The target was Barrier-to-autointegration factor-like protein.

Target sequence: MSISEKHKEFVSESIVDKSVRELPGIGEELGQRLEEKGFKTAEKVVGQYLILRKKEDLFKDWLKQACRANEQQQNDCYDCIKEWCDFNL

Starting binder sequence: MKKSKIEKLKLYLKLFRKGMAELKEQRNDPKNDEDYKEYINEQTEYFYDFDEMEEALEKKLKKLKKKK

Modelled complex:
């Protein structure tokens, strides 16, 4: 498995004003579903990760419930958010 | 390039607060289906714990600011 360009770009930058669609695993379809529930920004998704106490299983389950992410999409998004938070928080 | 502990904690708290606010909104949004609302309601039974986590973060931030 290779780290995507999307992943590299996300973890190397501030998340201020980043769209939810810039998260790895979150493309047009999942992004639209998240936006319809009010999660338009990466900051809000990172916020969910934090209130779920950074627990892998809780965050992945939330992502599945919120936008019907499959396991690979859950893994890609989680891995990126975890890395970003580990370096920035 | 490394952010200070104060700056990191401020950012953590900001993002944590966004998560709490959004969870409250999700619970009350009539456009969300009932299965998702029930899921969100189960999450909100931990809402008191989130308040305690927020207070702990605020105390830690105040302590760091006093150290000079």

All structures and outcomes described here were computed predictions, not measurements.

The first candidate carried the binder replacements K8Q, K14Q, Y46R and F50E. Its predicted affinity fell below that of the starting design, the first incumbent. The glutamines gave up a hydrogen bond to the backbone of target F87 and a salt bridge with target E43, while E50 lost the phenylalanine's contact with target I51. Any of these losses could have mattered.

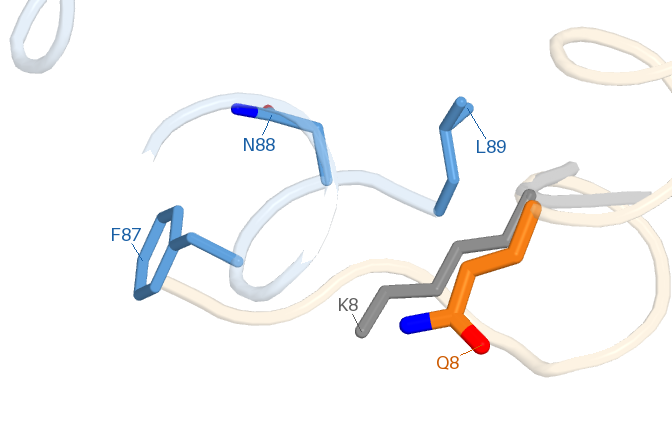
K8Q beside target F87, N88 and L89, with the old side chain gray, the new one orange and target residues blue. Dashes in these pictures mark polar contacts in a single prediction; the text goes by what most predictions agree on, which may be fewer bonds.

Together, K8P, L11N, F16K and L23Y greatly destabilized the modelled complex. No reliable binding arrangement emerged. In the incumbent, binder L11 lay against target W84 and L89, and binder F16 against target L50 and I51. Polar side chains probably suited these nonpolar surfaces poorly, and proline may have distorted the binder's first helix.

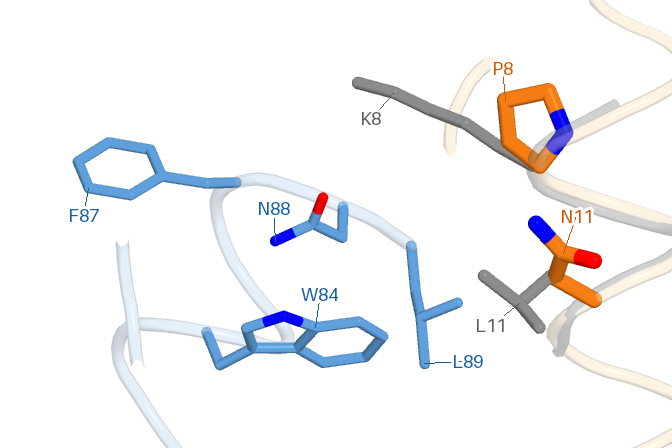
K8P and L11N with target W84, F87, N88 and L89.

The candidate with K8H, Y12S, Y36F and Y39H was predicted to bind less favorably than the incumbent. Hydrogen bonds to target F87 and W62 disappeared, and the small serine scarcely reached target L50 and L89, which tyrosine had covered. The cost could not be assigned to one replacement.

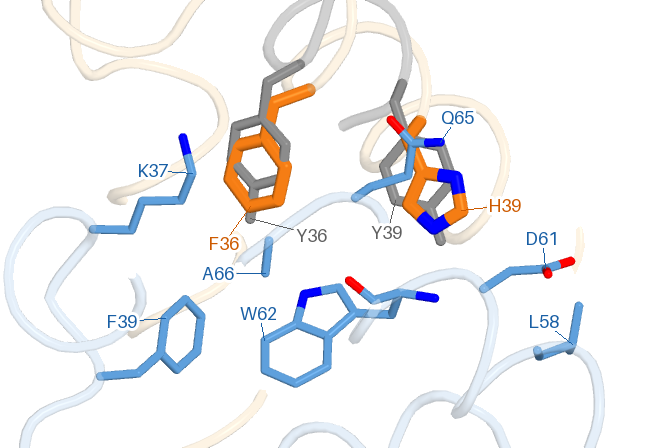
Y36F and Y39H near target K37, D61, W62 and Q65.

As a result of L15R and F50M, much predicted affinity was lost. The binder could no longer be placed with confidence. Its L15 had occupied a largely nonpolar site formed by target I15, E43, W84 and L89. Burying arginine's charge there was a likely penalty, although the replacement of F50, which had touched target I51, may have contributed.

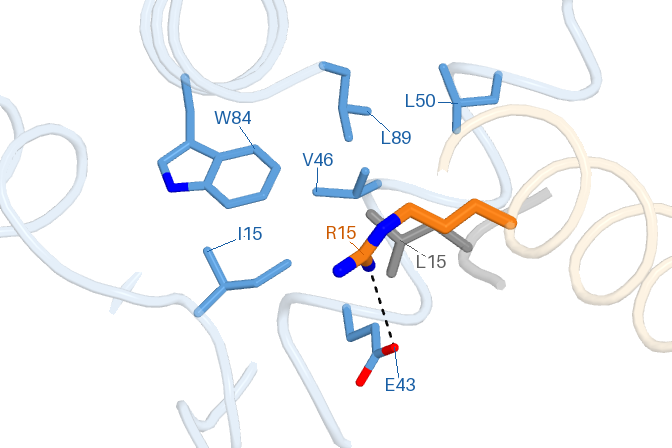
L15R among target I15, E43, W84 and L89.

With L11A and G19S, the binder's predicted hold loosened sharply. Alanine surrendered most of the leucine's contact with target W84 and L89. Serine formed a hydrogen bond to the backbone of target G47, but the glycine's backbone bond to target Q48 vanished, as did the salt bridge from binder K14 to target E43. Glycine lets helices approach closely, so even a small side chain may have disturbed the fit.

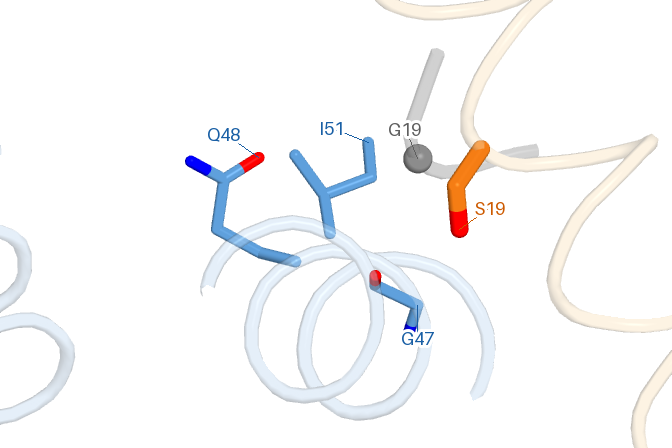
G19S facing target G47, Q48 and I51.

Predicted affinity for the candidate with K14A, G19K, E22Q and L23M dropped steeply. Positions 14 and 22 lost their salt bridges with target E43 and K44. The new lysine lay against target G47, Q48 and I51, yet binder F16 parted from target L50, just as it had with serine at 19. The recurrence suggested that there was little room for a side chain at 19.

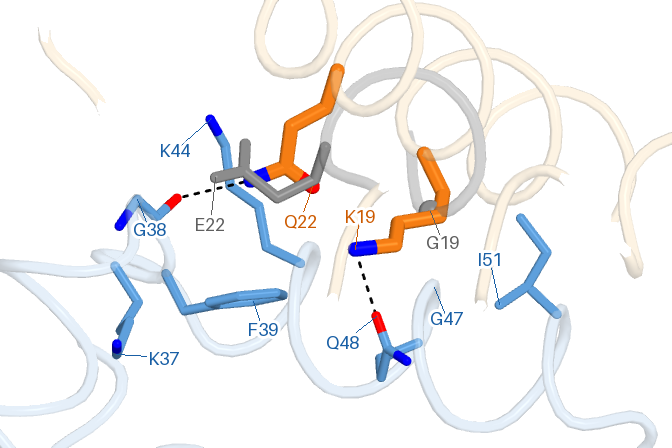
G19K and E22Q near target G38, K44, G47, Q48 and I51.

The combination of K3M, F16V, N32D and F50Y left the modelled complex about as stable as before. Valine retained contact with target L50, though positions 16 and 50 largely released target I51. New contacts may have compensated: the methionine met target N88, and binder D33 formed a salt bridge with target K37 as the hydrogen bond from position 32 was lost. The incumbent stayed.

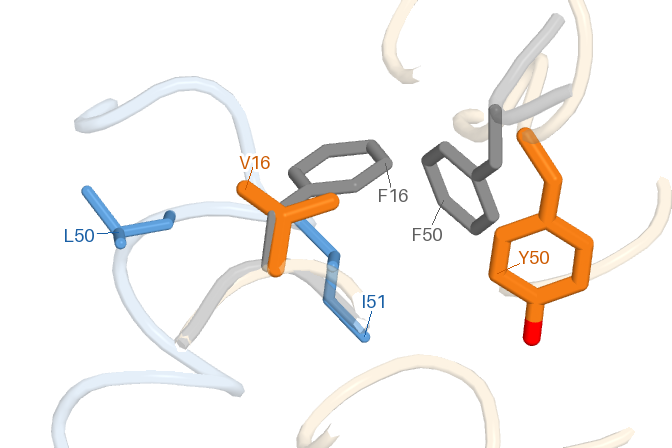
F16V and F50Y beside target L50 and I51.

The candidate bearing Y12M, K14L, E22A and Y39D was computed to bind less favorably than the incumbent. Salt bridges with target E43 and K44 were again removed, and methionine did not keep the tyrosine's contact with target L50. Aspartate left target W62 and brought a negative charge close to target D61, probably adding repulsion.

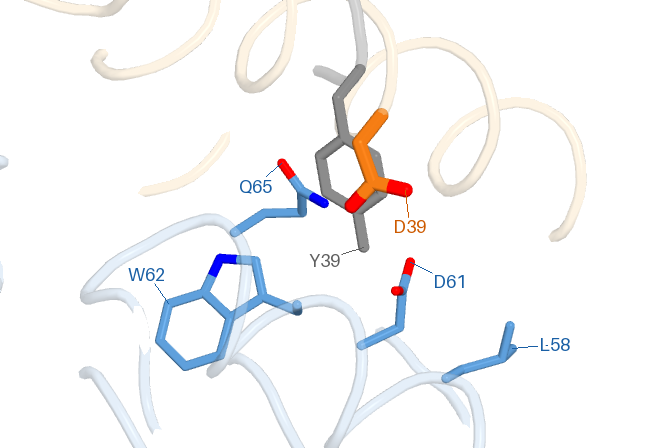
Y39D near target D61, W62 and Q65.

After Q26S and Y39T, predicted affinity was essentially neither gained nor lost. Serine only grazed target K37 and F39, and threonine kept target Q65 while releasing W62. The hydrogen bonds of the original side chains thus seemed dispensable, perhaps because binder Y36 now rested against target W62. Neither replacement was kept.

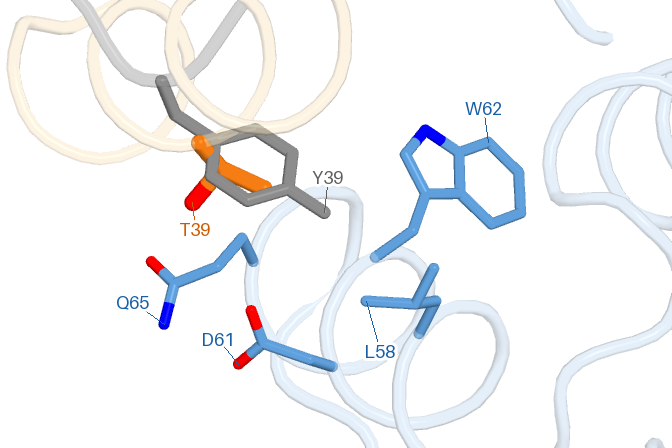
Y39T with target D61, W62 and Q65.

With L15V, L23I, Q26M and Y39K, the computed hold on the target loosened. Valine touched target V46 and L50 instead of filling the leucine's site by target I15, W84 and L89. Methionine found no lasting partner, and lysine lost the tyrosine's contacts with target W62. Since positions 26 and 39 had just tolerated similar losses, the shorter side chain at 15 was a plausible cause.

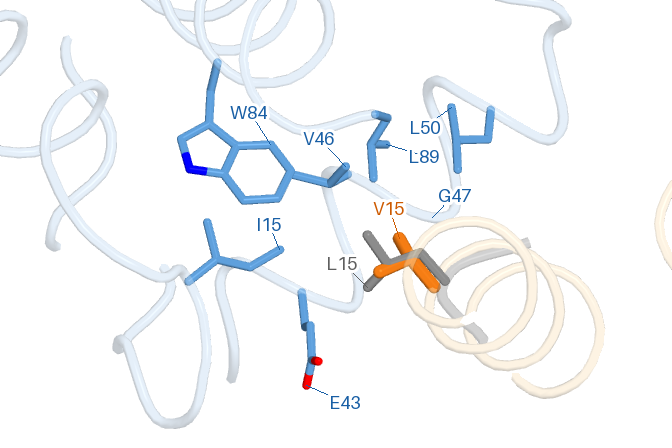
L15V among target I15, V46, L50, W84 and L89.

Predicted affinity for the candidate with M1S and E22N went up. Position 1 had no stable contact before or after, which pointed tentatively to position 22. Asparagine stayed against target F39 but gave up the salt bridge with target K44, while binder L15 gained target V46. These contacts did not clearly explain the gain, though a neutral group is generally less costly to shield from water. This candidate became the incumbent.

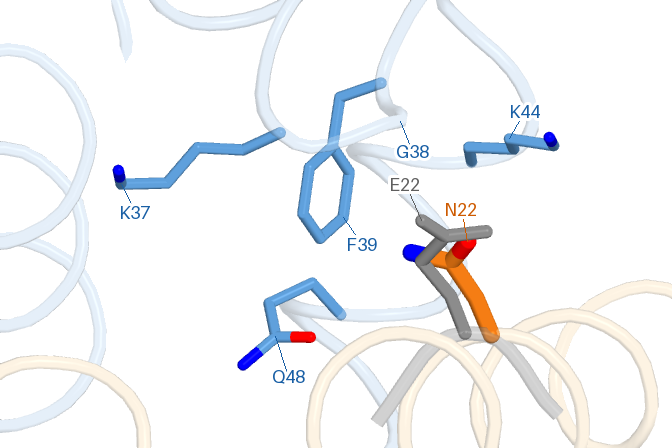
E22N beside target F39, K44 and Q48.

Applied to the new incumbent, S1M, M20K, N22M and Y48G left the predicted stability of the complex about unchanged. Methionine at 22 spread across target G38, F39 and K44, whereas lysine at 20 nearly lost the earlier contact with target I51. Position 22 therefore appeared to accept another uncharged residue. The incumbent was retained.

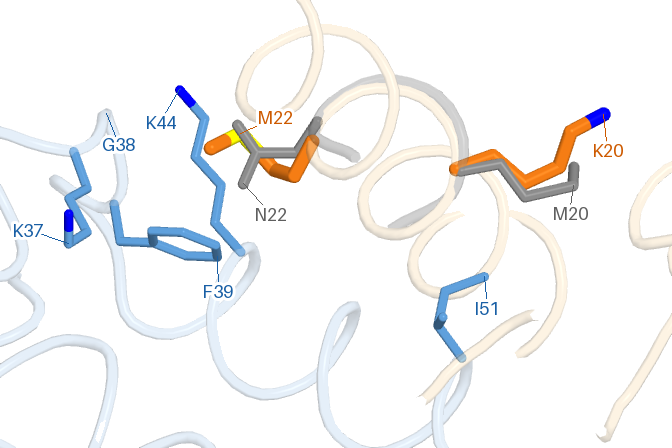
N22M and M20K near target G38, F39, K44 and I51.

The candidate with M20K and Y39F was predicted to bind about as favorably as the incumbent. This time lysine preserved the contact with target I51. Phenylalanine lost the tyrosine's hydrogen bonds to target D61 and W62 but lay against both and against target Q65, suggesting that the hydroxyl added little. The pair was not carried forward.

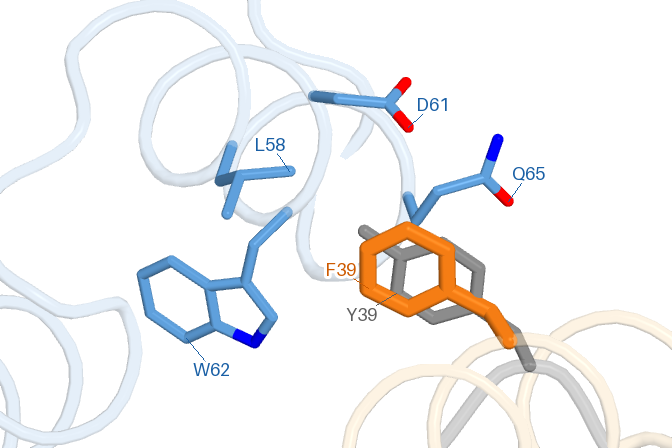
Y39F beside target D61, W62 and Q65.

As a result of Y12E, K18I, Y36F and Y39F, predicted affinity was gained. Isoleucine exchanged the lysine's salt bridge with target E43 for packing along both E43 and K44, and glutamate kept target L89 while leaving L50. Both phenylalanines shed hydrogen bonds but preserved the ring contacts around target Q65. Elsewhere, binder N22 gained hydrogen bonds to target Q48 and the K44 backbone, and binder E25 formed a salt bridge with that lysine. Better seating of the first helix may have explained the gain, though no replacement was isolated. All four passed into the new incumbent.

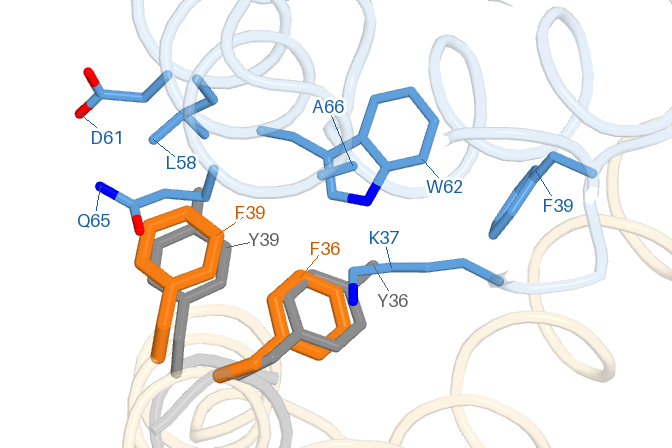
Y36F and Y39F with target K37, D61, W62, Q65 and A66.

With N22S and Q26K, the binder's predicted hold weakened. The shorter serine lost the asparagine's hydrogen bonds to target K44 and Q48. Lysine traded the glutamine's bonds to target Q48 and W62 for one to the target K37 backbone, and the salt bridge from binder E25 disappeared. This polar network had probably come to support the interface.

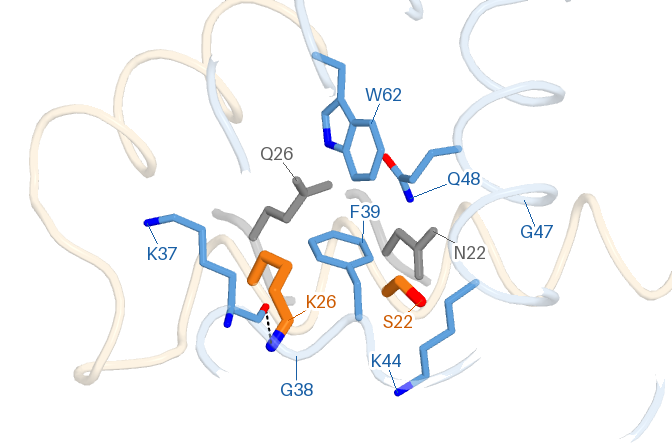
Q26K and N22S near target K37, F39, K44, Q48 and W62.

Predicted affinity for the candidate with I40V and Y46E stayed about the same. Both positions were peripheral: valine lost a faint contact with target W62, and glutamate only brushed target R53, where tyrosine had made no lasting contact. The incumbent remained.

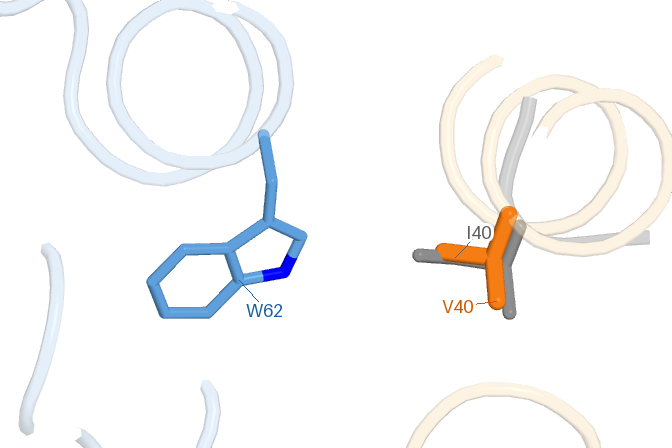
I40V near target W62.

The replacements K8F, L11A, F16H and L23K destabilized the modelled complex. Phenylalanine could not supply the lysine's hydrogen bond to the backbone of target F87, and alanine hardly reached target L89. Histidine let go of target I51, although the new lysine touched it. Binder N22 also lost its hydrogen bonds, suggesting a disturbance that spread along the helix.

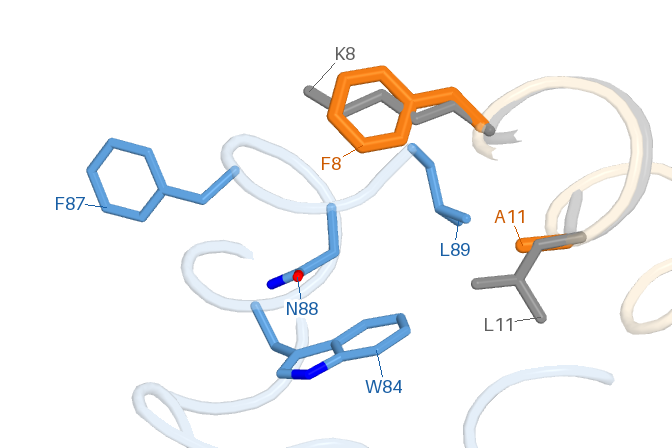
K8F and L11A beside target W84, F87, N88 and L89.

The best design overall carried M1S, Y12E, K18I, E22N, Y36F and Y39F. It was predicted to bind far better than the starting design, with a confidently modelled interface.

Final binder sequence: SKKSKIEKLKLELKLFRIGMANLKEQRNDPKNDEDFKEFINEQTEYFYDFDEMEEALEKKLKKLKKKK

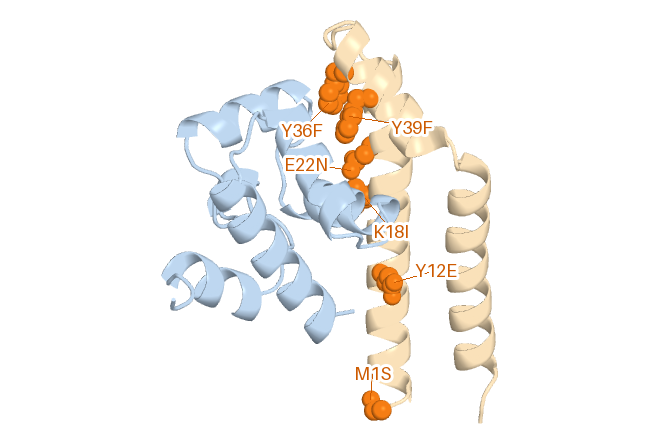
The whole final complex, with the target pale blue, the binder pale orange and side chains that differ from the start as orange spheres.

The predictions favored a binder whose first helix presented a close-fitting nonpolar face: leucines at 11 and 15 toward the target's W84 and L89 patch, a hydrophobic residue at 16 against target L50, and glycine at 19. Around this face they favored lysines at 8 and 14 for the target's F87 backbone and E43, and an uncharged residue at 22. In the best design, asparagine there and glutamine at 26 both bonded to target Q48, and isoleucine at 18 lay along target E43 and K44. On the second helix, phenylalanines at 36 and 39 sufficed for the surface around target W62, Q65 and A66.

Because replacements always came in groups, each preference remained an inference. Within that limit, the predictions argued against a charged or shortened residue at binder position 15, a small or polar one at 11, a polar one at 16, added bulk at 19, and a negative charge at 39 beside target D61.